Nanobody variants against the ribosomal processing cysteine protease Prp

A strand phenylalanine marks this site on Prp, the ribosomal processing cysteine protease of Anaerococcus, offering a binder both an aromatic ring and a backbone to pair with. The binder here is a 121-residue nanobody (VHH). All structures are models, so every effect on binding is a prediction rather than a measurement.

Target sequence: MINVDLLIKEGRTVGYEIRGHADFAEHGTDIVCSAVTILAYTCINTLDKYVTDVDFIDDGDILKLKTCENSKEVDVVFDYFETGIQTLLGNYSDYVKLNYKET

Starting nanobody: QLQLVESGGGLVQPGGSLRLSCAASGFIFFLMWMAWVRQPHGKGLEYIATISPDGRKIWYSDSVKGRFTISRDNAKNTLYLQMNSLKPEDTAMYYCARLYKKNKEFGVSYKGQGTQVTVSS

The two are predicted to dock like this:
């Protein structure tokens, strides 16, 4: 079970924390894990183009992303990420969960 | 299994050149910031070059700027370091590293076993 926690502050997404993996294959060959990874790292790498204050940590157990900047571009990029996870939930809800966490 | 395997090190005379390679596996290489770091014998790690996932953002330390070139081939999951005009001070173990970013500074999330570069006459 992959847990995706969207971090919310004052009605806006400011980051996420992702834990776990699907137990179908080796890390990096799991279809659900690979899909979540590309969504998360594409979000990180896209935000890096638009903001100067992007922190991310991937220690192998948890992937974290946070930013302090507020802009329309940041909101759109996070909306893309959330939509991607929601798309996965349409067919893989046994393997991925989306939560909202007030910070 | 996540692996970074460095190669291309060796013994070279001052003024010579070497090209280091790093084969990556077990993760999605083209999504990651990568670096070359080095450790002279009995010393701490020194960041010498970093490169963004798409290869468009590159940084060099002052100690290697103008002499070393970092590059990546995302289709081959390979990171490179072209080292020209080598000096005895460049003698070190060279590591390929995958990076994270915290408080606007890079850190090493994973590094390989390294390849030795020795520059002596």
């Amino acid at each position: 079970m992959i847990n995706v926690d969207l971090l919310i502050k004052e009605g806006r997404t400011v980051g996420y924390e992702i834990r776990g993996h699907a137990d179908f294959a080796e890390h990096g060959t799991d279809i659900v894990c690979s899909a979540v990874t590309i969504l998360a790292y594409t979000c990180i790498n896209t935000l890096d183009k638009y903001v100067t204050d992007v922190d991310f940590i991937d220690d192998g157990d948890i992937l974290k992303l946070k930013t302090c900047e507020n802009s329309k571009e940041v909101d759109v990029v996070f909306d893309y990420f959330e939509t991607g996870i929601q798309t996965l939930l349409g067919n893989y809800s046994d393997y991925v969960k989306l939560n909202y966490k007030e910070t | 299994q996540l692996q970074l395997v460095e190669s291309g090190g060796g013994l070279v005379q001052p003024g010579g050149s070497l090209r280091l390679s790093c084969a990556a596996s077990g993760f999605i290489f083209f999504l990651m910031w990568m670096a070359w770091v080095r450790q002279p014998h009995g010393k701490g790690l020194e960041y010498i070059a970093t490169i963004s996932p798409d290869g468009r953002k590159i940084w060099y330390s002052d100690s290697v700027k103008g002499r070393f070139t970092i590059s990546r081939d995302n289709a081959k999951n390979t990171l490179y370091l072209q080292m020209n005009s080598l000096k005895p001070e460049d003698t070190a173990m060279y590591y390929c590293a995958r990076l994270y970013k915290k408080n606007k500074e890079f850190g090493v999330s994973y590094k390989g076993q390294g390849t030795q570069v020795t520059v002596s006459s």

Numbering is sequential along each chain and follows no antibody scheme. At the start, binder I28, L31, M32, P53 and K57 face a target helix bearing T37, I38, Y41, N45 and D48. Binder residues 100 to 104 run beside target D53 to I57, with binder K101 paired backbone to backbone with target F56. Each variant edits the parent sequence, meaning the best design so far, and is compared with it.

1. I28T edits a binder isoleucine that rests against target T37. Swapping in threonine is predicted to leave an equally good binder, and the parent sequence stays. The smaller side chain only grazes T37, which suggests that this contact contributes little.

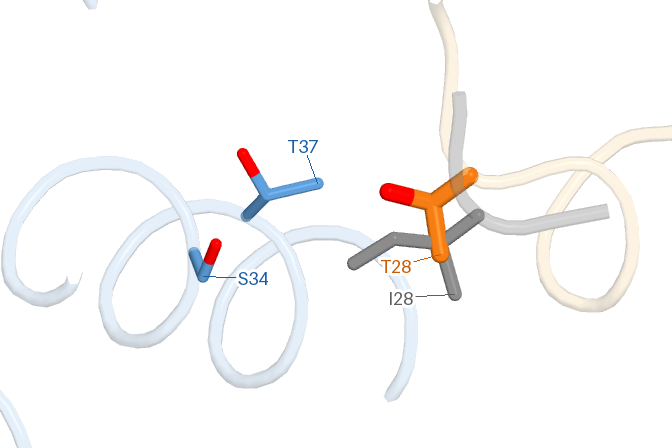
I28T near target S34 and T37, with the old side chain in gray, the new one in orange and target residues in blue. Each close-up shows one of several predicted models, with close polar atoms joined by dashes; a bond that most other predictions lack is treated as absent in the text.

2. P53G replaces a binder proline lying against target N45. The binder with P53G is a weaker predicted hit than the parent sequence and is set aside. No reliable bound arrangement emerges, so there are no new contacts to read. Glycine may make the loop too flexible while offering N45 no side chain.

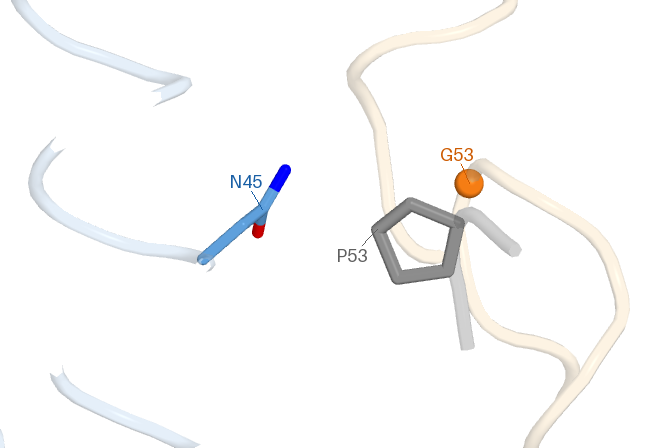
P53G beside target N45.

3. P53N puts asparagine in place of the same proline next to target N45. All told, this variant is predicted to bind more strongly, and it becomes the parent sequence. N53 keeps the contact with N45, which gains a hydrogen bond from binder W33. Binder L2 reaches target A25, binder I28 moves from target T37 to I38, and binder K101 loses its salt bridge to target D48. The benefit may come from neighbors settling better around the helix.

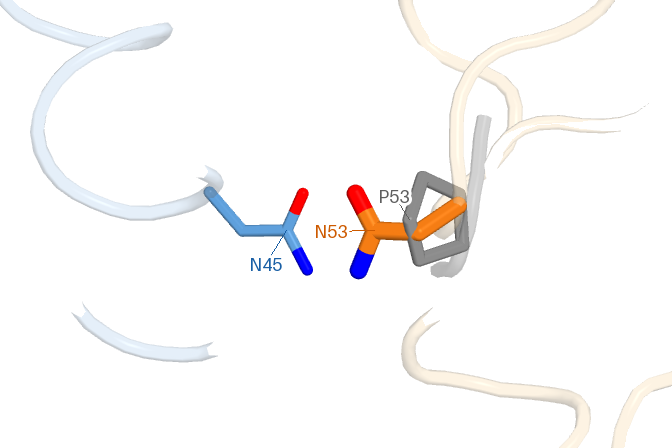
P53N beside target N45.

4. K102R exchanges a binder lysine touching target I57 for arginine. Modeled engagement of the target persists about unchanged, and the edit is not kept. Arginine meets I57 as lysine does, so the two long, positive side chains seem interchangeable here.

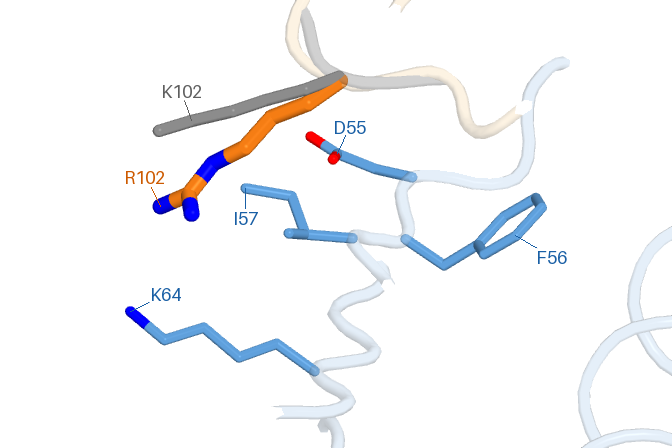
K102R with target D55, F56, I57 and K64.

5. W33S edits a binder tryptophan that hydrogen-bonds to target N45 and lies against D48, V54 and F56. The predicted effect is a looser hold on the target, so tryptophan stays. Serine makes no lasting contact and the binder shifts, losing the packing of its L2, I28 and K57 against the target. The large ring probably seats the binder between helix and strand.

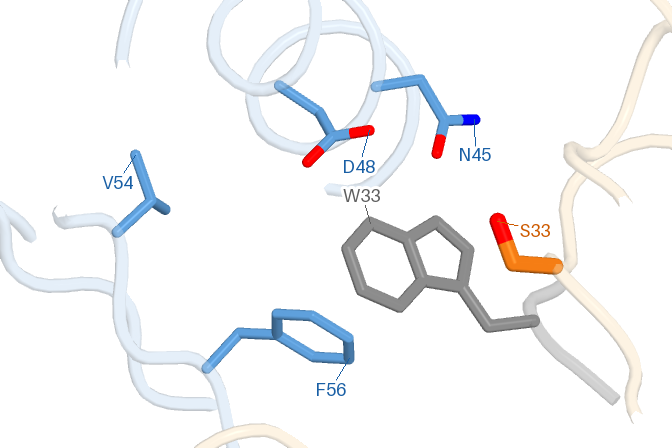
W33S with target N45, D48, V54 and F56.

6. R98Y replaces a binder arginine that touches target A25 and forms a salt bridge with D58. Swapping in tyrosine is expected to leave a weaker binder, and the edit is dropped. Y98 only brushes D58. The binder shifts, its I28 returning from target I38 to T37 and its W33 leaving target V54. Loss of the charge pair is the likely cause.

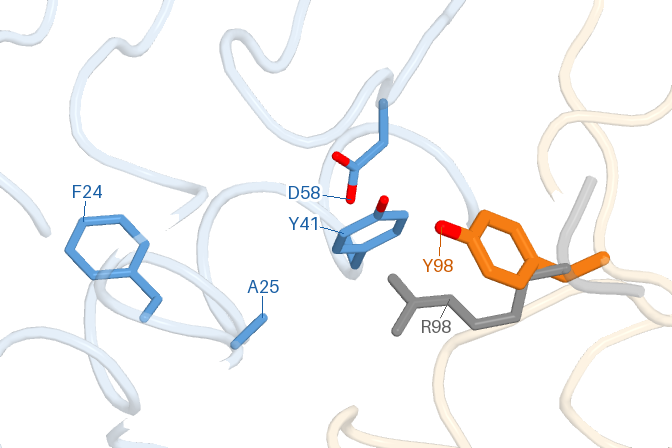
R98Y with target F24, A25, Y41 and D58.

7. L31S shortens a binder leucine that nestles against target I38 and Y41 and hydrogen-bonds through its backbone to N45. The resulting binder is a weaker computed hit than the parent sequence, which stands. Serine keeps Y41 and the backbone bond but loses I38, while binder L2 and R98 part from target A25. This hydrophobic patch appears to need more cover than serine supplies.

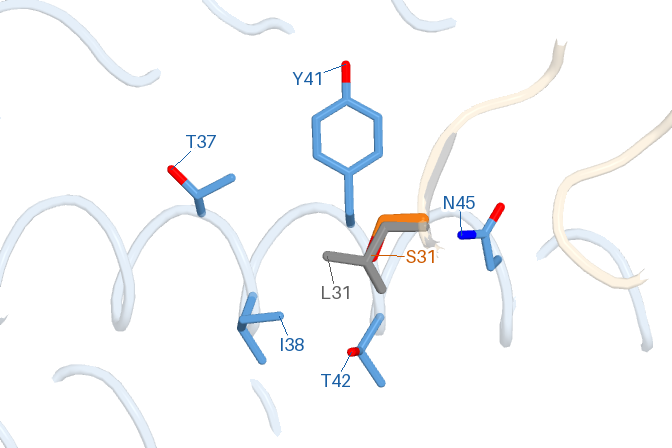
L31S with target I38, Y41 and N45.

8. Y100R edits a binder tyrosine lying across target F56 and I57. Overall, the variant is predicted to bind far more weakly and is not carried forward. Arginine only skims F56, I57 and D58, and binder L2, I28 and W33 lose touch with target A25, I38 and V54, respectively. A flexible, charged chain is probably a poor substitute for a ring on this nonpolar surface.

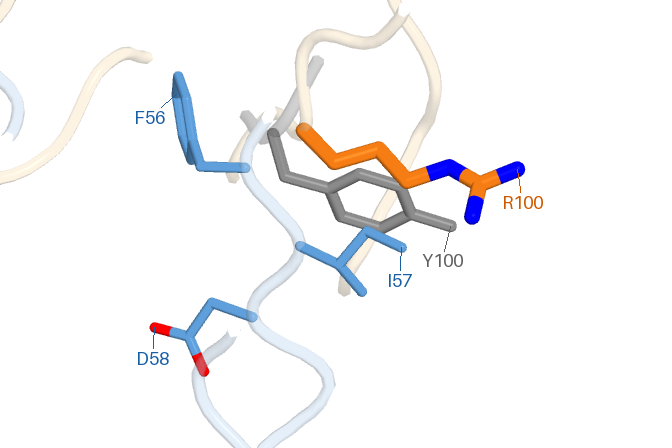
Y100R with target F56, I57 and D58.

9. W33V puts valine in place of the binder tryptophan that spans target N45, D48, V54 and F56. Predicted engagement wanes, and the parent sequence is retained. Like serine, valine finds no stable contact, and the binder moves with the same losses elsewhere. Hydrophobicity alone seems insufficient without the reach and hydrogen bond donor of the indole ring.

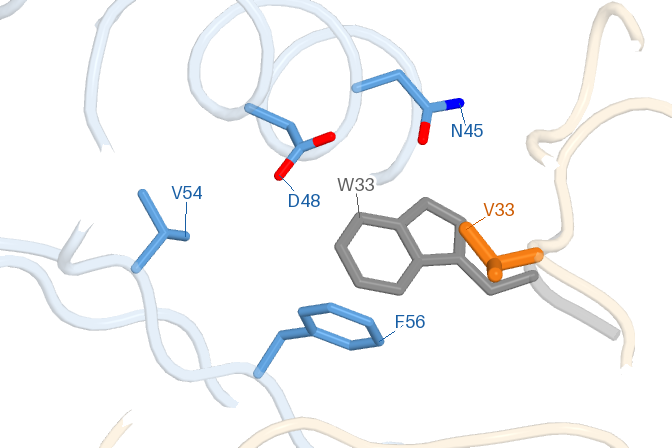
W33V with target N45, D48, V54 and F56.

10. K102Y replaces the binder lysine on target I57 with tyrosine. The computed hold on the target is tighter, and this variant becomes the parent sequence. Y102 lies along D55, F56 and I57, and binder Y100 extends to target D58. Binder W33 leaves target V54, and binder L2 and R98 leave target A25. Wider contact may help, but so may trading a positive charge for a neutral polar group near target K64 and K66.

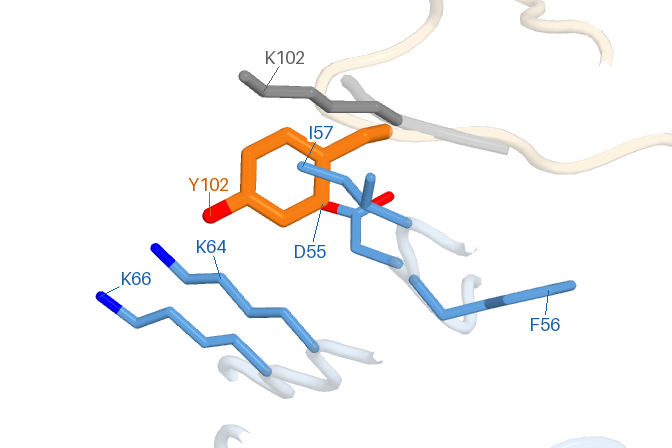
K102Y with target D55, F56, I57, K64 and K66.

11. Y100H edits the binder tyrosine that now covers target F56, I57 and D58. Swapping in histidine is predicted to weaken binding, so tyrosine stays. H100 still meets F56 and I57 and hydrogen-bonds to the backbone of D58, while binder K57 bonds to the backbone of target D48. The added bonds apparently cannot make up for a smaller, more polar ring.

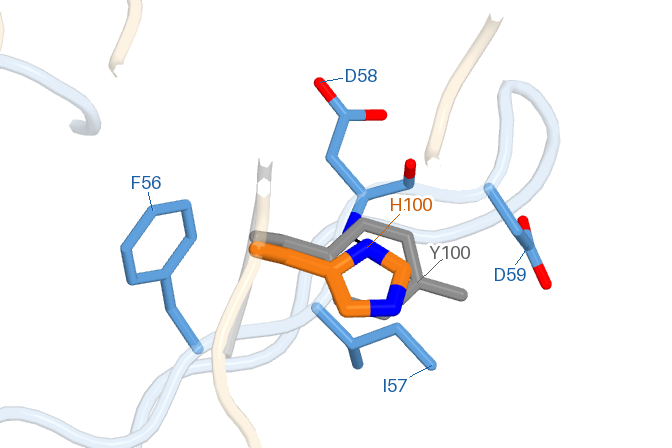
Y100H with target F56, I57, D58 and D59.

12. L31F enlarges the binder leucine that sits on target I38 and Y41, its backbone bonded to N45. The binder with L31F is a far weaker predicted hit than the parent sequence and is discarded. F31 keeps the same partners, but binder Y100 and S109 lose their contacts with target D58. Binder K57 gains hydrogen bonds to the target backbone at D48 and V51, and binder K101 gains a salt bridge with target D53. The local contacts do not explain so large a drop, though the bulkier ring may disturb the fit elsewhere.

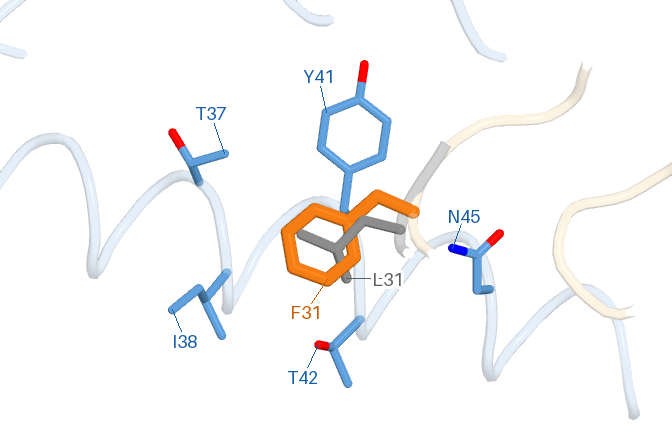
L31F with target I38, Y41 and N45.

13. S52N edits a binder serine that has no consistent contact with the target. All told, the variant is expected to bind more strongly, and it becomes the parent sequence. N52 hydrogen-bonds to target D48, and binder K57 gains a bond to that residue's backbone. The longer amide probably reaches an acceptor too distant for serine.

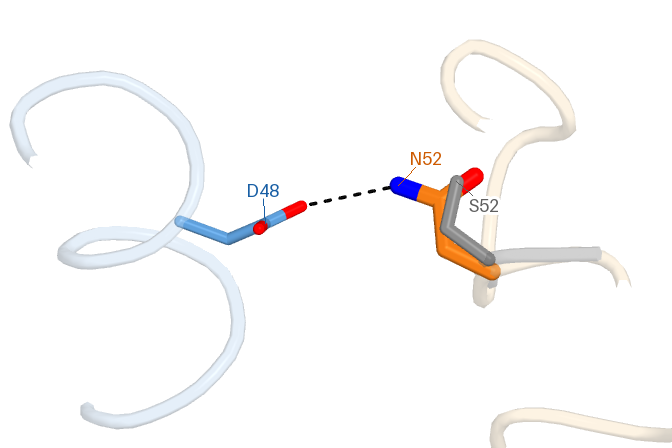
S52N beside target D48.

14. L99R replaces a binder leucine in only glancing contact with target F56. Modeled engagement wanes, so leucine stays. Arginine's contact with F56 is just as slight, and the interface does not explain the result. The leucine may support the shape of the binder's own loop.

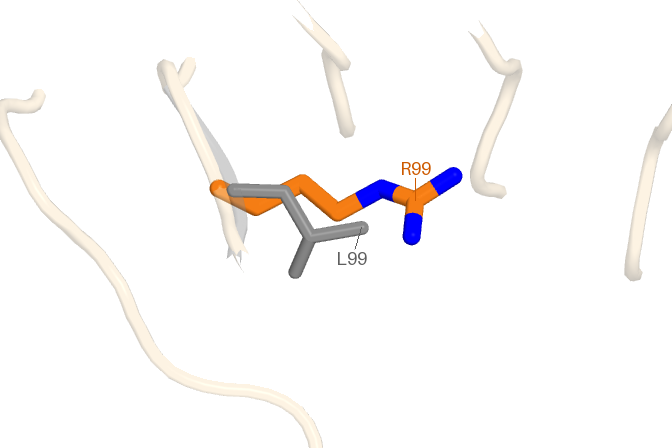
L99R, with no target residue close enough to be drawn.

15. Y102L edits the binder tyrosine, which in this parent sequence touches target D55, F56, I57 and K64. The predicted hold is looser, and the edit is not kept. Leucine retains only D55 and I57. Binder N52 loses its bond to target D48, and binder I28 and Y100 part from target I38 and D58, respectively. A purely nonpolar side chain may suit this charge-lined spot poorly.

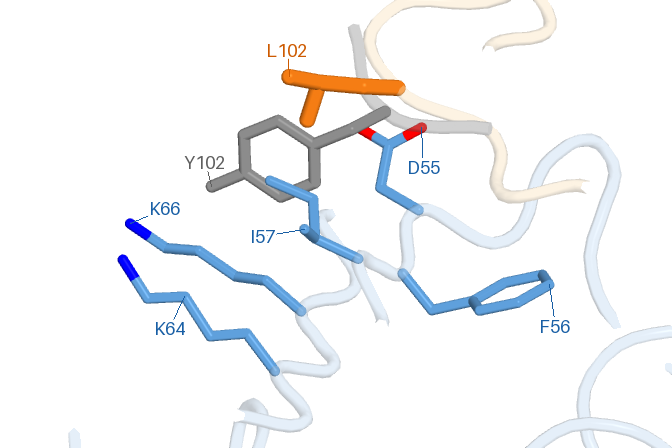
Y102L with target D55, F56, I57, K64 and K66.

16. Y102Q puts glutamine in place of the same tyrosine on target D55, F56, I57 and K64. The swap is predicted to leave about as good a binder, and the parent sequence stays. Q102 touches only I57, and the bond from binder N52 to target D48 is lost. Binder L31 gains target T37, while binder R56 comes near the like-charged target K49. Since glutamine matches tyrosine with less contact, neutral polarity may matter more here than a ring.

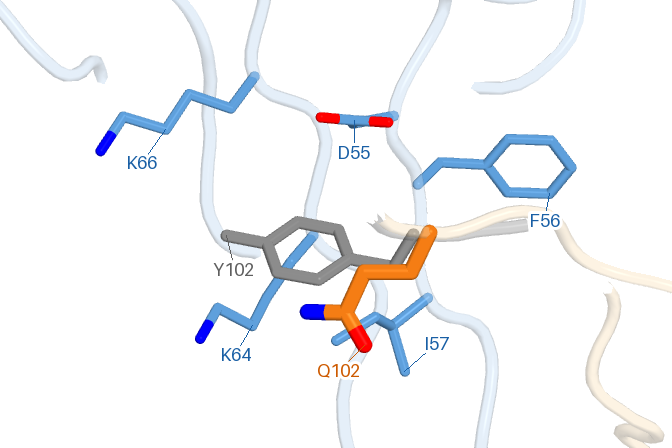
Y102Q with target D55, F56, I57, K64 and K66.

The best design overall is S52N+P53N+K102Y, which is predicted to bind far better than the starting nanobody and has a confidently modeled interface.

Final sequence: QLQLVESGGGLVQPGGSLRLSCAASGFIFFLMWMAWVRQPHGKGLEYIATINNDGRKIWYSDSVKGRFTISRDNAKNTLYLQMNSLKPEDTAMYYCARLYKYNKEFGVSYKGQGTQVTVSS

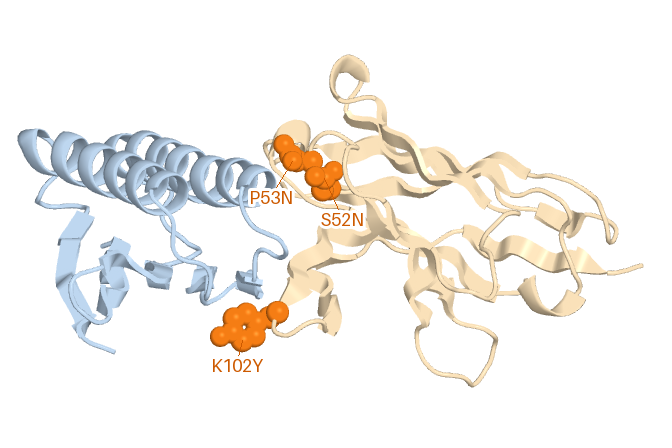
The whole final complex, with the target in pale blue, the binder in pale orange and the side chains of S52N+P53N+K102Y as orange spheres.

The predictions favor a binder that holds the target's helix and neighboring strand together. On the helix, they favor a medium-sized hydrophobic side chain, leucine, at binder position 31 against target I38 and Y41. Tryptophan at 33 bridges target N45 and F56, and asparagines at 52 and 53 meet target D48 and N45. Binder R56 and K57 also form salt bridges with target D48 in the final model, though no variant tests them.

Along the strand, the predictions favor tyrosine at binder position 100 over target F56 and I57, arginine at 98 opposite target D58, and a neutral polar residue, tyrosine or glutamine, at 102. Backbone hydrogen bonds from binder K101 and N103 to target F56 and D55 are present in both the starting and final models. Binder position 28 accepts isoleucine or threonine.

The edits most to avoid are phenylalanine at binder position 31 and arginine at 100, which carry the largest predicted penalties. The models also disfavor serine at 31, small side chains at 33, glycine at 53, tyrosine at 98, arginine at 99, histidine at 100 and leucine at 102. At positions 31 and 100 especially, side-chain fit appears to count for more than added hydrogen bonds.